Side-chain replacements in a nanobody against a CBF/NF-Y histone-fold protein

The target was a transcription factor CBF/NF-Y/archaeal histone domain-containing protein from Opisthokonta, possibly a single domain of it. Its site was a mostly helical surface, with hydrophobic side chains flanked by charged ones.

Target sequence: MYHDNSPSPRNPSNIQEREMIPIKLTDRLLPIANISKIMKKPIPPSAKISKDAKEIMQKAGSEFIAIVTCVAKEICASENRKTIVGEDLIRAMESLGMPQYADLTRKYFVKYKEGLQHPRNRRN

Starting nanobody (VHH): QVQLQESGGGLVQAGGSLRLSCAASGSTSDIKFMGWYRQAPGKQRELVAVIGSLFISYADSVKGRFTISRDNAKNTVYLQMDSLRPEDTAVYYCNARVTVGESERYWGQGTQVTVSS

This is the structural model for those sequences.
């Protein structure tokens, strides 16, 4: 799919917008409604979250996932595999200098995998 | 299409500094994030640093010594490398990611960095 019709590269008269990266149809951002739902969970029900706060979290979360996945893809490819698995994403976080976050994620992942393999015996 | 050209590599003594540049050309408005990887002889290519619009991250081995930065007007990403060590010796590759349908990924040809003791 081709949607590189942004005015920035083809219309230099838009000087005010030349530093902005226009949203492409192929840009993949997390849905703002899902971001809002996650953001509201740790705050009181009466609290409000501004539109710009939701948008910055959407952009930040989407970029984080894209970067971690890109690094995980390189790990996967270096081992001649085509399917990214959870361990690749955890190793990507380590490579990105987030070893504490990766360690916590690994502990969760171990418990998650145990629940899939032994659903009846999870609390045994 | 995006084309990447690295420059700034060379021979330097341990403790010295180098600044790598990666100039992007072509459809640069489609670039979402850029980074540096390196590959030492006989080793796998490893991530060094990445820069996006809101995110900068470094491998643990280079934190505090290397700084990635971006000049959007020039479509150029830099890697300032200080306190260089012999283990930093590698070919350094610039990488750009476009998050469009075909998950396009672009690599430069690499620039050699050699750190002598």
């Amino acid at each position: 799919m081709y949607h590189d019709n942004s005015p920035s590269p083809r219309n230099p008269s838009n000087i005010q917008e030349r530093e902005m990266i226009p949203i492409k149809l192929t840009d993949r951002l997390l849905p703002i409604a899902n971001i809002s739902k996650i953001m509201k969970k740790p705050i009181p029900p009466s609290a409000k979250i501004s539109k710009d706060a939701k948008e910055i979290m959407q952009k930040a979360g989407s970029e984080f996932i894209a970067i971690v996945t890109c690094v995980a893809k390189e790990i996967c490819a270096s081992e001649n595999r085509k399917t990214i698995v959870g361990e690749d994403l955890i190793r990507a976080m380590e490579s990105l200098g987030m070893p504490q976050y990766a360690d916590l994620t690994r502990k969760y992942f171990v418990k998650y995998k145990e629940g899939l393999q032994h659903p009846r015996n999870r609390r045994n | 299409q995006v084309q990447l050209q690295e420059s700034g590599g060379g021979l330097v003594q341990a403790g010295g500094s180098l600044r790598l540049s990666c100039a992007a050309s072509g459809s640069t408005s489609d670039i979402k994030f850029m980074g540096w990887y390196r590959q030492a002889p006989g080793k796998q290519r490893e991530l060094v640093a990445v820069i996006g619009s809101l995110f900068i991250s470094y491998a643990d081995s280079v934190k505090g010594r290397f700084t990635i930065s971006r000049d959007n007007a020039k479509n150029t990403v830099y890697l300032q490398m200080d306190s260089l060590r012999p283990e930093d010796t590698a070919v350094y590759y610039c990488n750009a990611r476009v998050t469009v349908g075909e998950s396009e990924r672009y690599w430069g040809q690499g620039t050699q960095v050699t750190v002598s003791s």

All structures and binding changes were computed, and none was checked by experiment. Numbering runs sequentially along each chain and follows no antibody scheme.

At the start, the binder's F33 lay against target A66, I67 and C70, and its CDR2 backbone hydrogen-bonded to target E63. Binder R45 and R105 formed salt bridges with target E74.

Round 1 tried F33I/V50P/F55Y/R105L. Binder F33, V50 and F55 all touched target I67, while R105 met target C70 and E74. The variant ranked far worse than the start, which remained the current lead. No reliable pose emerged. Proline in a strand or the lost charge could have been responsible, but neither was tested alone.

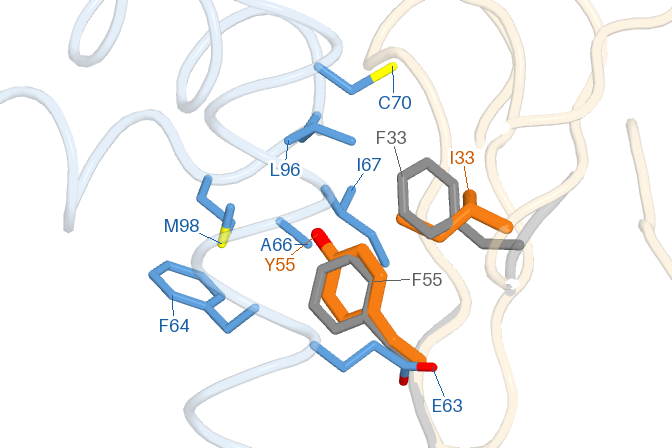
F55Y and F33I overlaid on the earlier pose near target E63, F64, I67 and C70, with old side chains gray, new ones orange and target residues blue. Dashes in these pictures mark polar contacts in a single prediction; the text follows the consensus of the predictions, so the two can differ.

Round 2 made L54I/F55L in CDR2. Binder L54 had rested on target I56, K59 and A60, and F55 on target E63, F64 and I67. Computed binding went up, and this became the current lead. In a shifted pose, I54 kept the same partners, L55 packed against target I67, and both retained their backbone hydrogen bonds to target E63. The aliphatic pair may have seated the loop more comfortably.

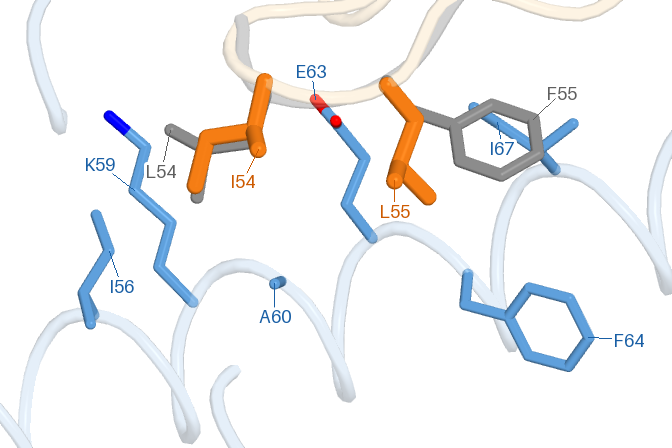
L54I/F55L with target I56, K59, A60, E63, F64 and I67, the old binder overlaid on the new pose.

Round 3 tested I54L/R97K, at binder positions touching target I56, K59 and A60, and target C70, respectively. It scored level with the current lead and was not kept. The pose shifted, L54 reproduced the isoleucine's contacts, and K97 only grazed target C70. Either isomer seemed acceptable at position 54.

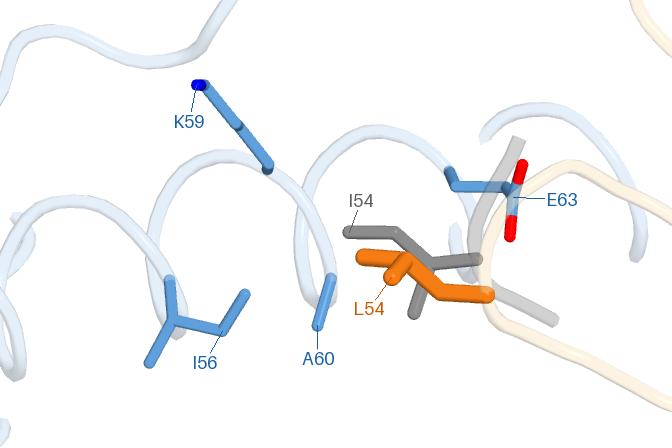
I54L beside target I56, K59, A60 and E63.

Round 4 combined I31R/F33Y/A59E/R97G. Binder F33 and R97 shared target C70, whereas I31 and A59 only brushed target K24 and S95, respectively. The predicted effect was strongly negative. The binder could not be placed with confidence, though a tyrosine hydroxyl on a hydrophobic patch and a flexible glycine were both plausible liabilities.

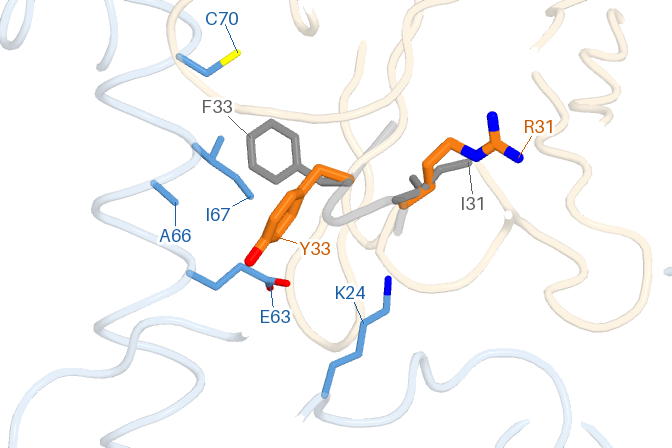
F33Y and I31R overlaid on the earlier pose near target K24, A66, I67 and C70.

Round 5 made the single replacement R97L, where the arginine had leaned on target C70. It was predicted to impair binding. Leucine still reached that cysteine, but the pose moved and binder L47 lost target V71, so the cost may have arisen elsewhere in the interface.

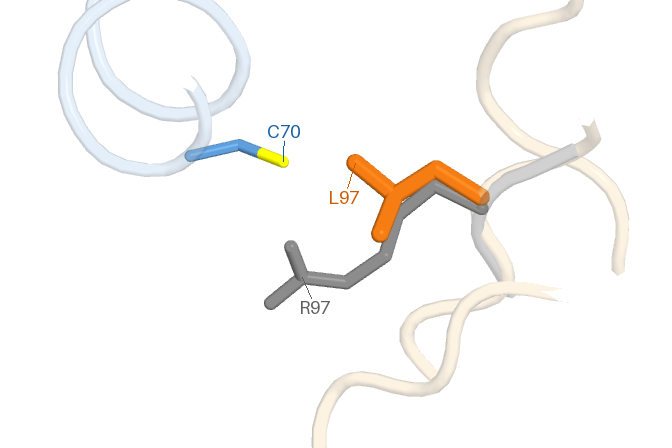
R97L beside target C70, the old binder overlaid on the new pose.

Round 6 tried S29A, at a CDR1 residue whose backbone hydrogen-bonded to target K24. Computed binding was essentially unchanged, and the current lead stayed. The bond survived a shift in pose, as might be expected of a contact that needed no serine hydroxyl.

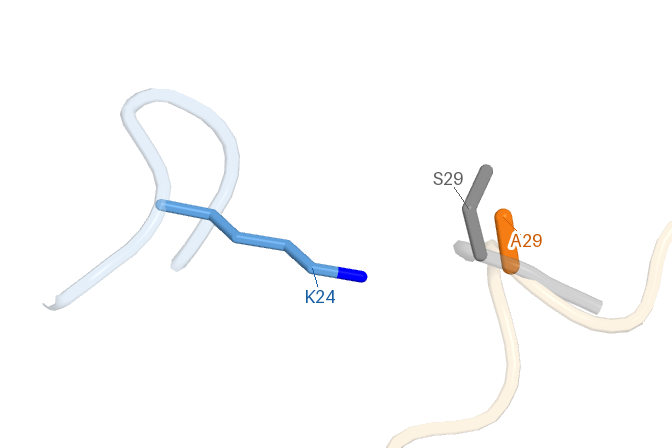
S29A beside target K24.

Round 7 introduced G52K/L55V/S57K/T99I. Binder L55 and S57 lay against target I67 and L96, respectively, while G52 skimmed target I21 and E63, and T99 target T26. The variant scored far below the current lead and gave no dependable pose. Two long, charged lysines may have been hard to fit where small residues had sat.

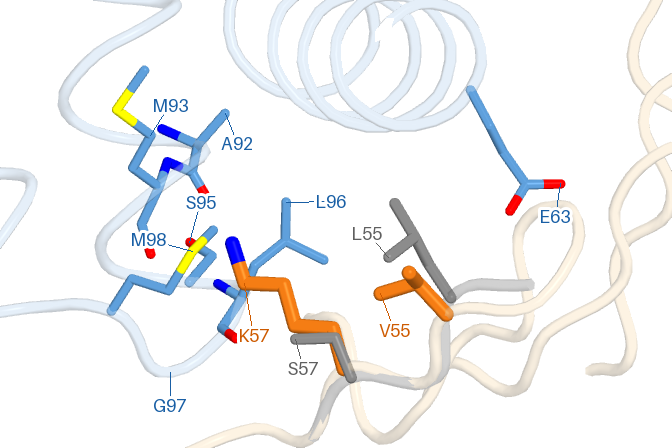
L55V and S57K overlaid on the earlier pose near target E63, S95, L96 and M98.

Round 8 tested S57F. The serine had touched target L96 and hydrogen-bonded to its backbone. The replacement was predicted to improve binding and was carried forward. The binder adopted a different pose, with F57 against target F64, I67, L96 and M98. Covering this hydrophobic cluster with a ring probably outweighed the lost hydrogen bond.

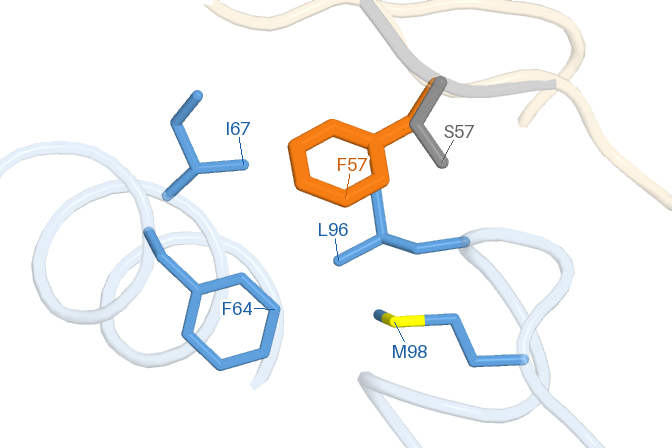
S57F among target F64, I67, L96 and M98, the old binder overlaid on the new pose.

Round 9 made F33N/I54L. Binder F33 had covered target A66, I67 and C70, and I54 target I56, K59 and A60. Computed binding fell sharply, and no pose was trustworthy. Since I54L had been tolerated in round 3, suspicion fell on the small, polar asparagine, a poor substitute for a ring on a nonpolar surface.

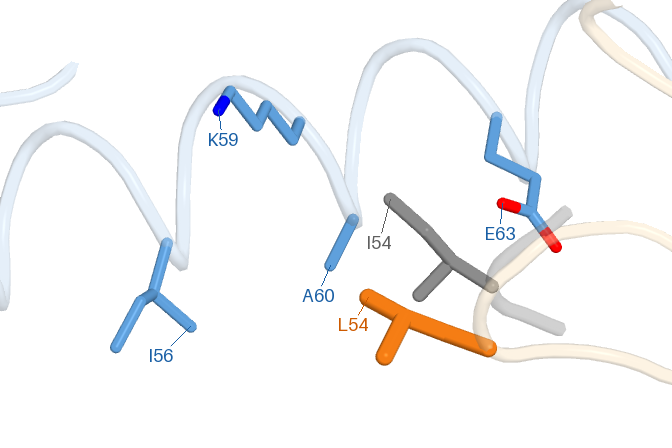
I54L with target I56, K59, A60 and E63.

Round 10 tried F33V/I54L/F57S/R105K. The two binder phenylalanines shared target I67, I54 sat by target A60, and R105 paired with target E74. This ranked far worse than the current lead. The new contacts could not be established, but removing both rings likely stripped away much of the hydrophobic interface.

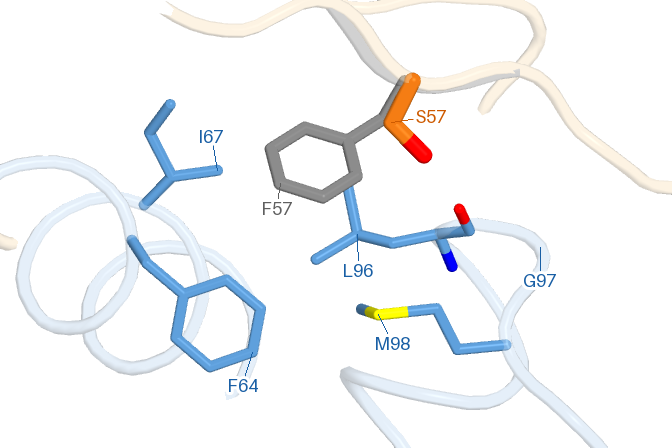
F57S overlaid on the earlier pose near target F64, I67, L96 and M98.

Round 11 tested V98I, at a CDR3 position with no lasting target contact. The predicted effect was neutral, and the variant was set aside. I98 found no steady partner either. As the pose shifted, binder K32 gained a salt bridge to target D27 and binder R105 lost its bridge to target E74, changes that may have offset each other.

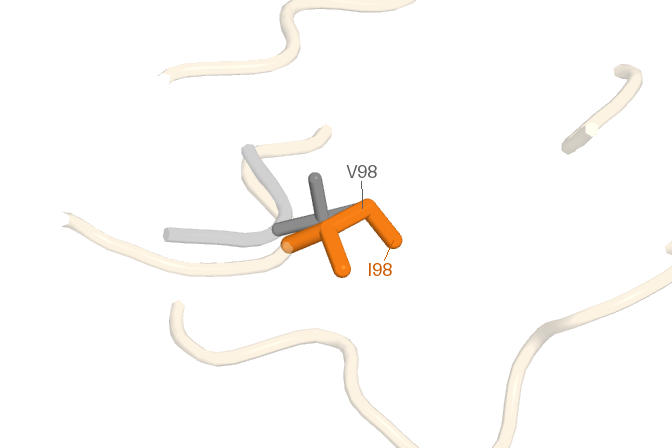
V98I, the old binder overlaid on the new pose, with no target residue near enough to draw.

Round 12 made D30P in CDR1, where the aspartate had no persistent target contact in the current lead. It was predicted to impair binding severely, leaving no credible pose. Direct contacts did not explain this, but proline may have forced the loop leading to binder F33 out of shape.

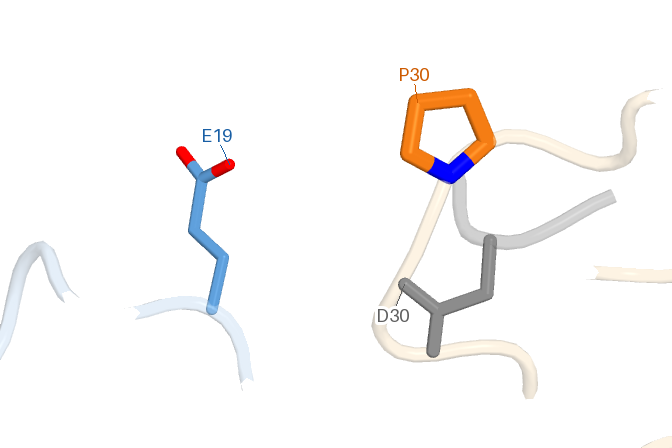
D30P overlaid on the earlier pose near target E19.

Round 13 combined K32W/I54W/Y58T/V100S. Binder I54 packed against target I56, K59 and A60, K32 grazed target E63, Y58 grazed target L96 and G97, and V100 had no steady partner. The variant ranked about equal to the current lead and was not adopted. W32 spread over target R28, L29, S62, E63 and A66, W54 lay on target K59, A60 and E63, and S100 reached target L25 and R28. Losses in the shifted pose may have cancelled these gains, as binder F33 left target C70 and binder L47 left target L96.

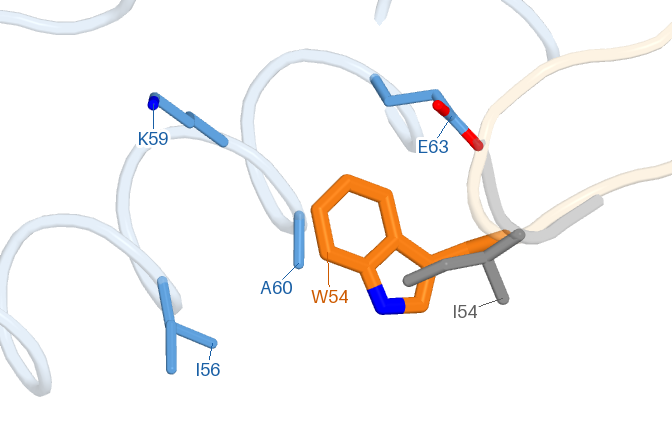
I54W beside target I56, K59, A60 and E63, the old binder overlaid on the new pose.

Round 14 tried V50I/F57W. Both old residues touched target I67 and L96, and F57 also met target F64 and M98. Computed binding went down. In a different pose, I50 contacted target I67 and C70, while W57 lay on target V71, S95 and L96, hydrogen-bonding to S95. The larger pair may have been too bulky to keep the ring in its hydrophobic cluster.

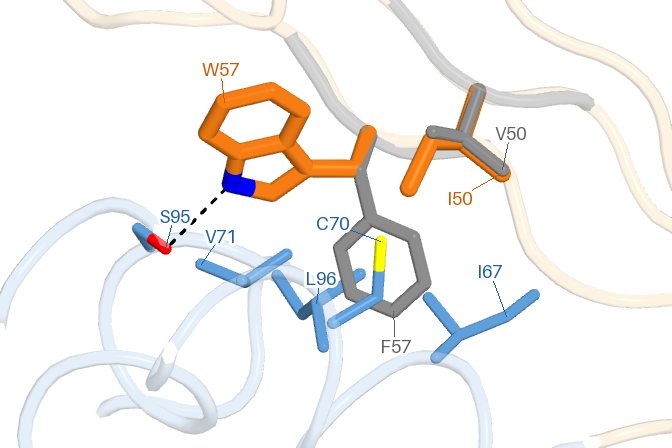
V50I/F57W with target I67, C70, V71, S95 and L96, the old binder overlaid on the new pose.

Round 15 introduced S53R/R97L/V98I/R105Q. Binder S53 had a backbone hydrogen bond to target E63, both arginines formed salt bridges with target E74, and V98 lacked a steady contact. The variant scored above the current lead and replaced it. In a shifted pose, R53 kept the backbone bond, Q105 settled on target C70 and L97 just brushed it. Both salt bridges were gone, so the contacts did not readily explain the gain. Alone, R97L had ranked worse on an earlier lead and V98I had been neutral, and no single replacement could be credited.

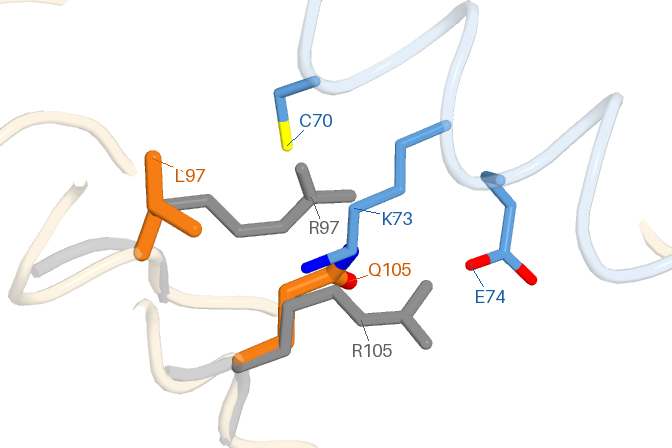
R105Q and R97L near target C70, K73 and E74, the old binder overlaid on the new pose.

The round 15 design was the best overall, carrying S53R/L54I/F55L/S57F/R97L/V98I/R105Q. It ranked far better than the start, with moderate confidence in its predicted interface.

Final sequence: QVQLQESGGGLVQAGGSLRLSCAASGSTSDIKFMGWYRQAPGKQRELVAVIGRILIFYADSVKGRFTISRDNAKNTVYLQMDSLRPEDTAVYYCNALITVGESEQYWGQGTQVTVSS

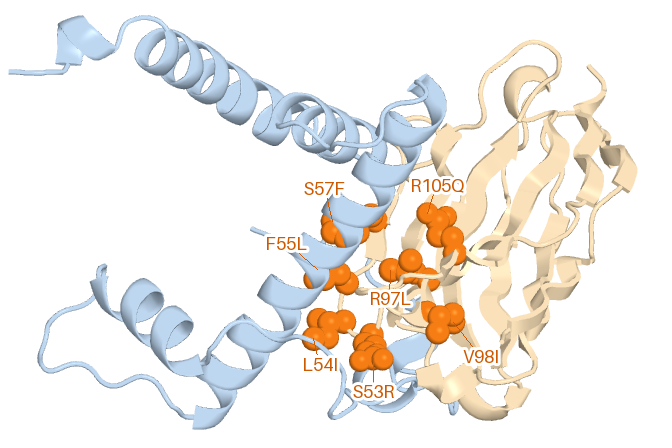
The whole final complex, with the target pale blue, the binder pale orange and side chains that differ from the start as orange spheres.

The predictions favored a hydrophobic center built on two binder phenylalanines, F33 over target A66, I67 and C70, and F57 over target F64, I67, L96 and M98, supported by binder L47 and V50. They also favored aliphatic side chains at binder positions 54 and 55, with the backbone of 53 to 55 hydrogen-bonded to target E63. At the edges, binder R45 paired with target E74 and binder K63 bonded to the backbone of target G97, while the CDR3 arginines were dispensable in one combination. The predictions disfavored proline at binder position 30 and the bulkier V50I/F57W pair. Every variant that replaced binder F33 or put lysines into CDR2 also ranked far worse, although those replacements always came with others.